The surface this nanobody covered on its target, a DUF6233 domain-containing protein from Streptomyces, had charged loops on one side, short strands in the middle and a largely nonpolar helical stretch on the other. All structures and binding changes here came from a computer model judging predicted interfaces, and none was measured.

Target sequence: MRTRRLPGRPPQPAPGWVVRPAPERRGRTVVHDAACRHAAGGGTELGTQEAMDALMRDGARACTDCDAAAVLVPALELGQGHG

Starting nanobody: QVQLQESGGGLVAAGGSLRLSCAASGNISSRSFIGWYRQAPGKERELVASILSESNTDYADSVKGRFTISRDNAKNTVYLAMASLKPEDTAVYYCAASRYYIGGFSGLTEDDWDYWGQGTQVTVSS

Predicted starting complex, target first:
Amino acid sequence: MRTRRLPGRPPQPAPGWVVRPAPERRGRTVVHDAACRHAAGGGTELGTQEAMDALMRDGARACTDCDAAAVLVPALELGQGHG
Amino acid sequence: QVQLQESGGGLVAAGGSLRLSCAASGNISSRSFIGWYRQAPGKERELVASILSESNTDYADSVKGRFTISRDNAKNTVYLAMASLKPEDTAVYYCAASRYYIGGFSGLTEDDWDYWGQGTQVTVSS
Repeated sequence: MRTRRLPGRPPQPAPGWVVRPAPERRGRTVVHDAACRHAAGGGTELGTQEAMDALMRDGARACTDCDAAAVLVPALELGQGHG
Repeated sequence: QVQLQESGGGLVAAGGSLRLSCAASGNISSRSFIGWYRQAPGKERELVASILSESNTDYADSVKGRFTISRDNAKNTVYLAMASLKPEDTAVYYCAASRYYIGGFSGLTEDDWDYWGQGTQVTVSS
């Protein structure tokens, strides 16, 4: 998220996410956090809402070797209203 | 070297309980997405439960309310507690692991998993 704070507070960096093709899975994509070593080959940068939207697509995946699954999956579940 | 090892299978009377264990070796992170499959004689393998975390679990309709998946991250082990067992639960049970979380329980296929265990037999007598 690239929200800027009003004057009097320093800006907070937004978490960045990257989506890229899964290396072993044809037609599949994986979302990583932007610092993930598995995303070093590049990909499409996403904000948090875009990353959540990408994970709702059929066949989309979240990496468990970085924070993508740990952060985005709970956020999706809360946004969907499940209890 | 075996990366996933199931244990805890056996013969049990209908209505009984068993707890299966899936121990993961060091190449499989304790944050990995884990599933339990079963395959009855003459049938295709089916996913019965999945776990990403204690707050993210899912189950096949045929086992909801009877089976509980859980994990112990310190031991890198996932459990399947099976209660109220029925003869139709008779199968070889396999654990599987993926480096990726994959939403949509009903859409998961065998090709989605990076590692598979060798299986443990569960037999439920009537």

Residues are numbered sequentially along each chain, not by an antibody scheme. Every substitution was made in the nanobody, and each mutant was compared with the baseline, the best design up to that point.

R99I, in CDR3, performed on a par with the baseline in silico. The binder's Arg99 had formed a salt bridge with the target's Glu24, whereas isoleucine rested against the target's His38. Both kept the backbone hydrogen bonding to the target's Thr64, which may have mattered more than the charge. Arginine stayed.

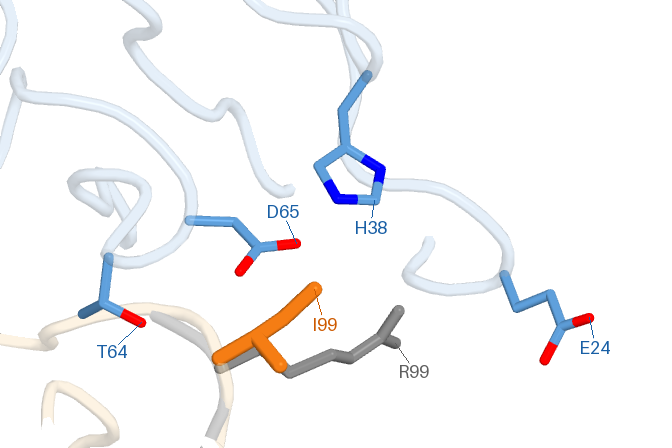
R99I near the target's Glu24, His38, Thr64 and Asp65, with the old side chain in gray, the new one in orange and target residues in blue. Each close-up shows one of several predicted models, with close polar atoms joined by dashes; the text goes by what most predictions agree on, which may be fewer bonds.

N56Y, in CDR2, underperformed in silico. Asparagine had hydrogen-bonded to Glu77 on the target's helical stretch, but the tyrosine mutant could not be placed reliably. The ring may have been too bulky there, and it was not kept.

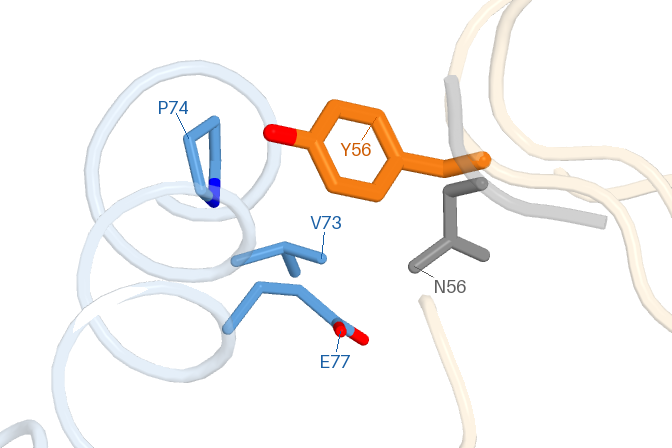
N56Y beside the target's Val73, Pro74 and Glu77.

With Y101L, in CDR3, the nanobody underperformed badly in silico. Tyrosine had lain against the target's Val73 while its backbone bonded to that of the target's Ala62. The leucine mutant had no dependable binding mode and was dropped. Perhaps a shorter, branched side chain could not fill the space of a flat ring.

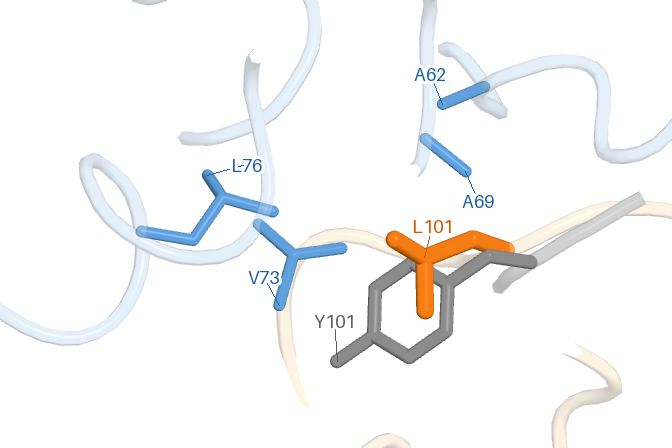
Y101L among the target's Ala62, Ala69, Val73 and Leu76.

D112E, also in CDR3, heavily underperformed the baseline in silico. Aspartate had formed salt bridges with the target's Arg28 and Arg61, plus a backbone hydrogen bond to its Arg25. Glutamate preserved the charge, yet left the complex uncertain, suggesting that side-chain length mattered too. Aspartate was retained.

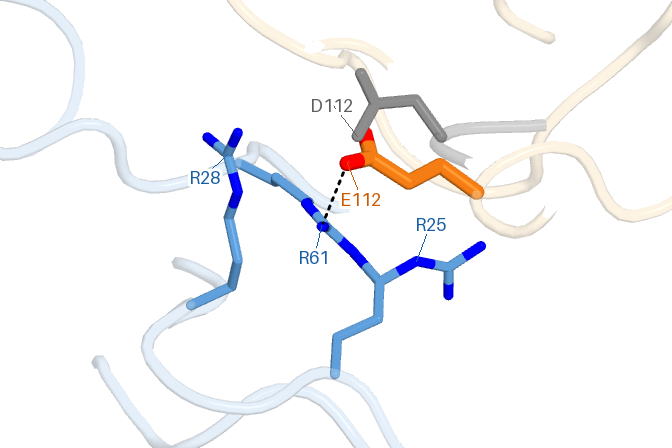
D112E facing the target's Arg25, Arg28 and Arg61.

N56I outperformed the baseline in silico. It traded asparagine's hydrogen bond for packing against the target's Val73, Pro74 and Glu77. This mostly greasy patch apparently suited a compact hydrophobic side chain better than a polar amide or the larger tyrosine. The mutant became the baseline.

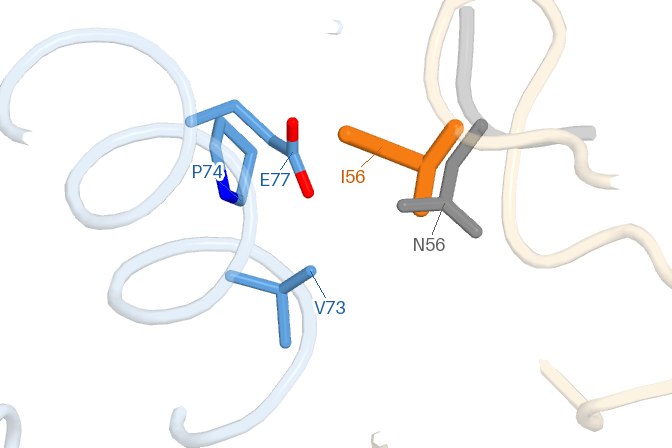
N56I against the target's Val73, Pro74 and Glu77.

Nearby in CDR2, D58K outperformed that new baseline in silico. Aspartate had made no consistent contact, but lysine formed a salt bridge with the target's Glu77, a plausible reason for the gain. The binder's Tyr101 also picked up a hydrogen bond to Glu77, and its Asp112 paired with the target's Arg28, as in the starting design. Lys58 was carried forward alongside Ile56.

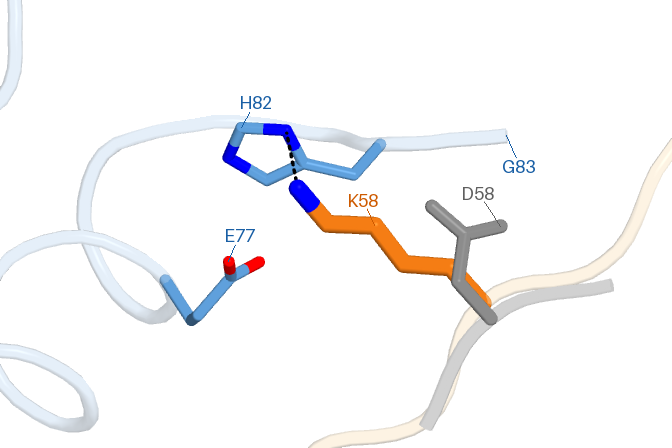
D58K with the target's Glu77, His82 and Gly83.

A mutant combining S32I and F33L in CDR1, Y59I in CDR2 and R99Y in CDR3 underperformed sharply in silico and was discarded. The binder's Ser32 and Phe33 had only grazed the target's Thr64, its Tyr59 had no regular partner, and its Arg99 had engaged the target's Glu24 and Thr64. No trustworthy complex emerged, and the loss could not be traced to any one substitution.

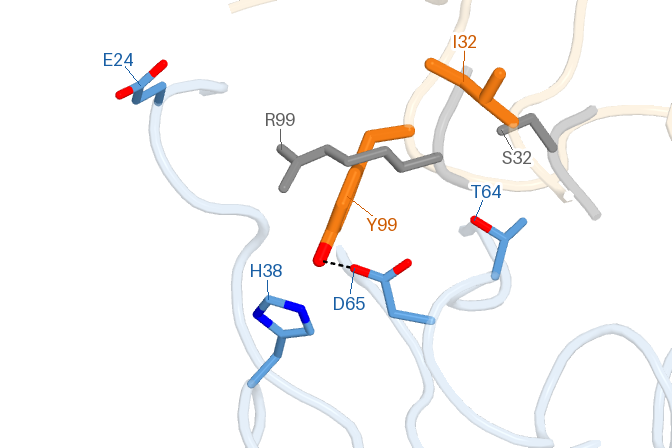
R99Y and S32I near the target's Glu24, His38, Thr64 and Asp65.

Together, I56F, Y100V, I102D and D112Y underperformed by a wide margin in silico. All replaced interface residues: the binder's Ile56 had met the helical stretch, its Tyr100 and Ile102 had leaned on the target's Arg61, and its Asp112 had paired with the target's arginines. Lost packing or lost charge pairing could have contributed, but the mutant's placement was too uncertain to say. None was kept.

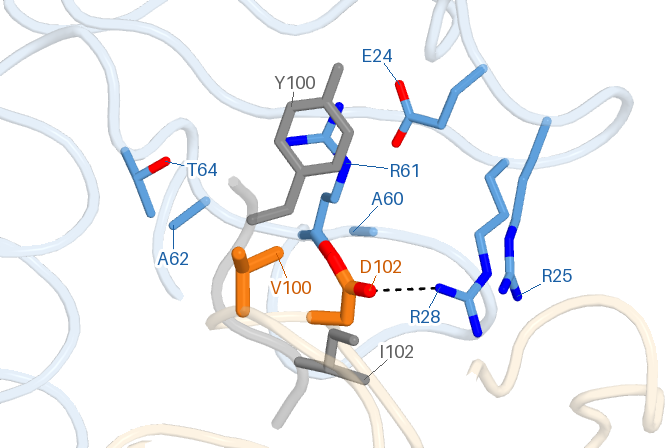
Y100V and I102D with target residues including Glu24, Arg25, Arg28 and Arg61.

The combination of R31K in CDR1, I56T in CDR2, and S106G and E110D in CDR3 underperformed in silico. The binder's Arg31 had formed a salt bridge with the target's Asp67 and a hydrogen bond to the backbone of its Cys66, whereas lysine merely brushed the target's Thr64. Threonine still touched the target's Val73 but not its Glu77, which also lost its bonds to the binder's Lys58 and Tyr101. The CDR3 positions stayed off the interface. The losses around CDR1 and CDR2 were both plausible causes, and the baseline stood.

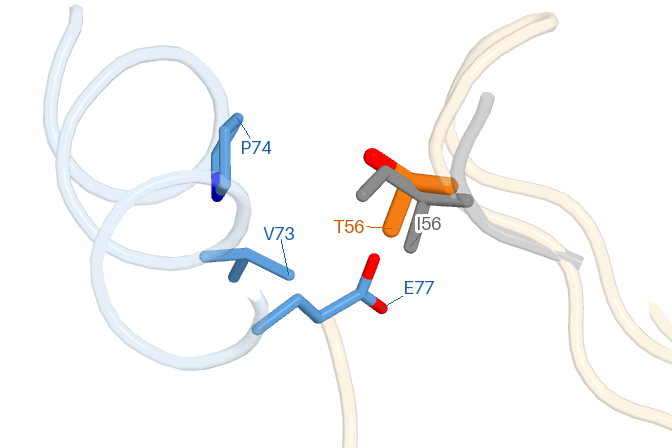
I56T beside the target's Val73, Pro74 and Glu77.

Y59F, Y100E, T109S and D112K, made together, greatly underperformed in silico and were set aside. Of the binder residues replaced, Tyr59 and Thr109 had made little or no contact, while Tyr100 and Asp112 were well engaged. The changes could have put an acid near the target's Glu24 and a base among its arginines. Repulsion was only a guess, since the model found no reliable arrangement.

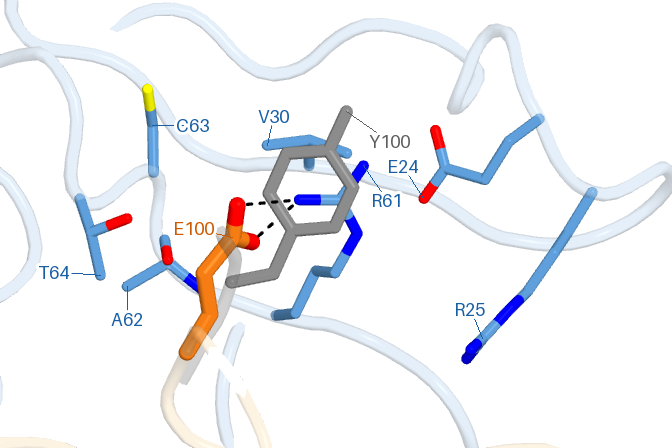
Y100E with target residues including Glu24, Arg25, Val30 and Arg61.

F33V in CDR1, joined by G103V, G107E and L108Y in CDR3, strongly outperformed the baseline in silico. Neither glycine had held a contact, but the binder's new Val103 settled against the target's Leu55, and its Glu107 just reached the target's Arg61. The binder's position 33 still only skimmed the target's Thr64, and position 108 remained without a partner. Added hydrophobic packing was one possible explanation, though no substitution was tested alone. All four entered the baseline.

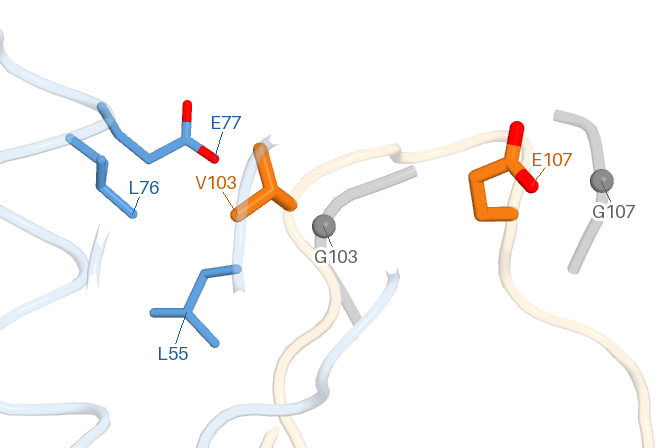
G103V and G107E with the target's Leu55, Leu76 and Glu77.

In silico, R31I underperformed. Isoleucine gave up arginine's bonds to the target's Cys66 and Asp67 and found nothing lasting in return. The binder's Ile56 also shifted from the target's Glu77 and Leu78 to its Pro74. Arginine appeared to be a useful polar anchor, consistent with the lost bonds in the earlier lysine-containing mutant, and it stayed.

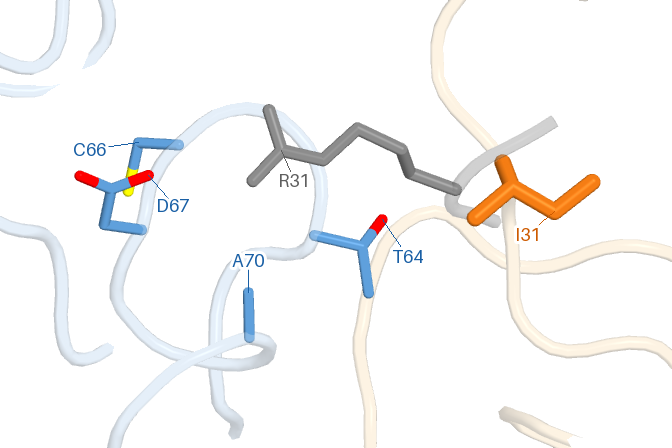
R31I near the target's Thr64, Cys66, Asp67 and Ala70.

Y100R roughly matched the baseline in silico. Arginine turned tyrosine's hydrogen bond with the target's Glu24 into a salt bridge and kept the packing against its Val30 and Arg61. The binder's Arg99 also gained a salt bridge with the target's Asp65. These extra charge pairs brought no clear predicted benefit, so tyrosine remained.

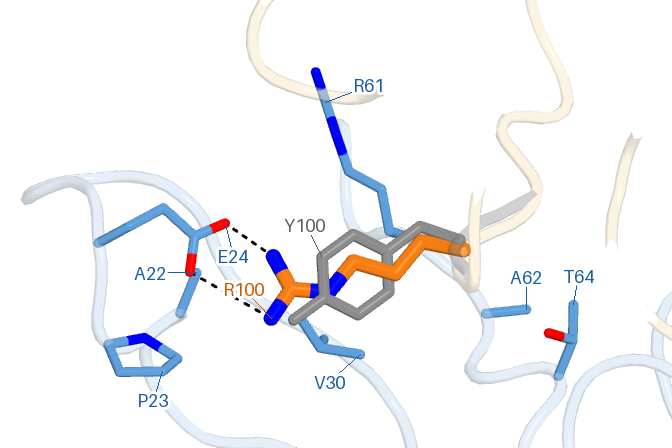
Y100R with target residues including Glu24, Val30 and Arg61.

Y100L came out about level in silico as well. Leucine lost the hydrogen bond to the target's Glu24 but nestled against its Arg25, Val30 and Arg61. Tyrosine, arginine and leucine all offered enough carbon surface to cover Val30 and Arg61, which was probably this position's main job. The baseline was unchanged.

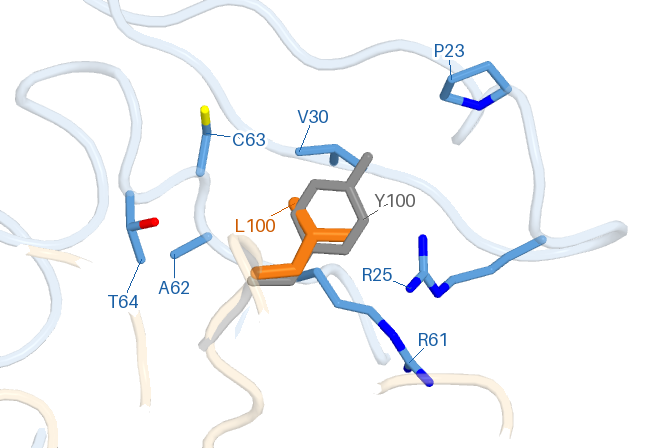
Y100L with target residues including Arg25, Val30 and Arg61.

Y101F made no clear difference in silico and was not adopted. Removing the hydroxyl cost the hydrogen bond to the target's Glu77, but the ring still met its Val73 and the backbone bond to its Ala62 survived. Set against the leucine result, this suggested that the aromatic ring was what counted.

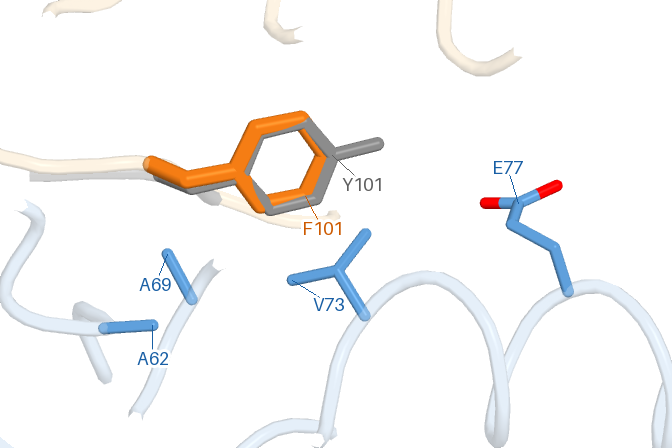
Y101F among the target's Ala62, Ala69, Val73 and Glu77.

I56V essentially tied with the baseline in silico. Isoleucine had touched the target's Val73, Glu77 and Leu78, while the shorter valine covered Val73 and Pro74. The binder's Val103 gained contact with the target's Met56 and Leu76, and its Tyr100 lost the bond to the target's Glu24. Either compact hydrophobic residue seemed adequate, and isoleucine stayed.

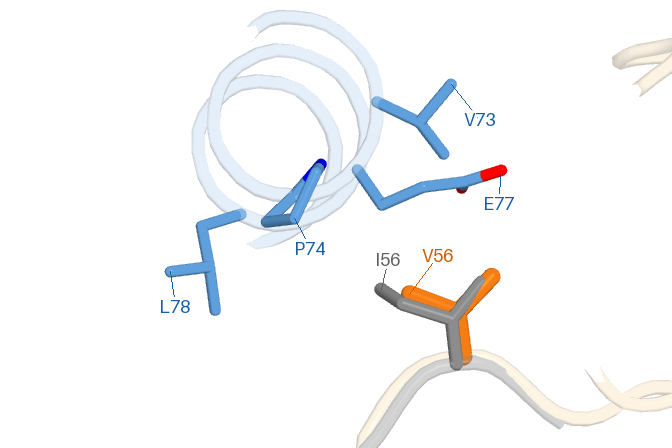
I56V against the target's Val73, Pro74, Glu77 and Leu78.

I102Y, in CDR3, neither outperformed nor underperformed in silico. Tyrosine kept isoleucine's contact with the target's Arg61 and extended to its Gly59, but the binder's Val103 came away from the target's Leu55. The gain and loss may have cancelled, and the substitution was not kept.

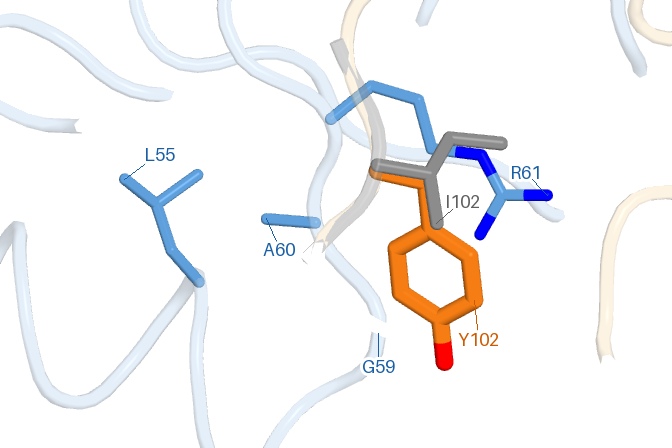
I102Y near the target's Leu55, Gly59, Ala60 and Arg61.

The best design overall carried F33V, N56I, D58K, G103V, G107E and L108Y. It far outperformed the starting nanobody in silico, and its interface was predicted with confidence.

Final nanobody: QVQLQESGGGLVAAGGSLRLSCAASGNISSRSVIGWYRQAPGKERELVASILSESITKYADSVKGRFTISRDNAKNTVYLAMASLKPEDTAVYYCAASRYYIVGFSEYTEDDWDYWGQGTQVTVSS

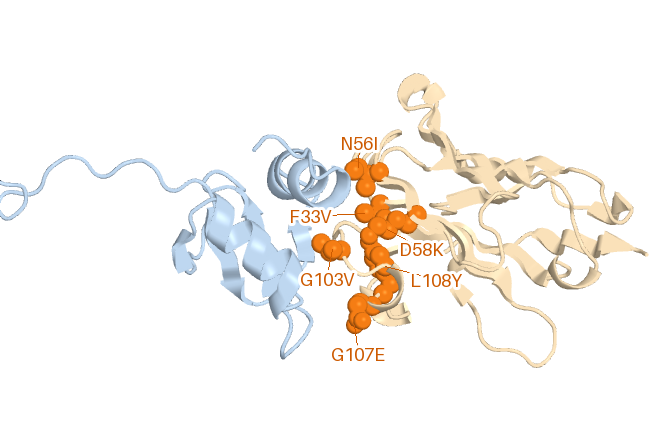
The final complex, with the target in pale blue, the binder in pale orange and side chains that differ from the start as orange spheres.

At the center of this target, the predictions favored a CDR3 whose positions 99 and 101 made backbone hydrogen bonds to the target's Thr64 and Ala62. Binder position 101 did best with an aromatic ring against the target's Val73. Its neighbors were more forgiving, accepting arginine or isoleucine at 99, tyrosine, arginine or leucine at 100, and isoleucine or tyrosine at 102.

Around that center, the predictions favored isoleucine or valine at binder position 56 against the helical stretch, lysine at 58 for the target's Glu77, arginine at 31 for its Asp67, and aspartate at 112 for its Arg61. Valine at 103, against the target's Leu55, was promising but supported only as part of a group. The changes to avoid, by these predictions, were a bulky ring at 56, leucine at 101, loss of the arginine at 31, and replacement of the aspartate at 112, even by glutamate.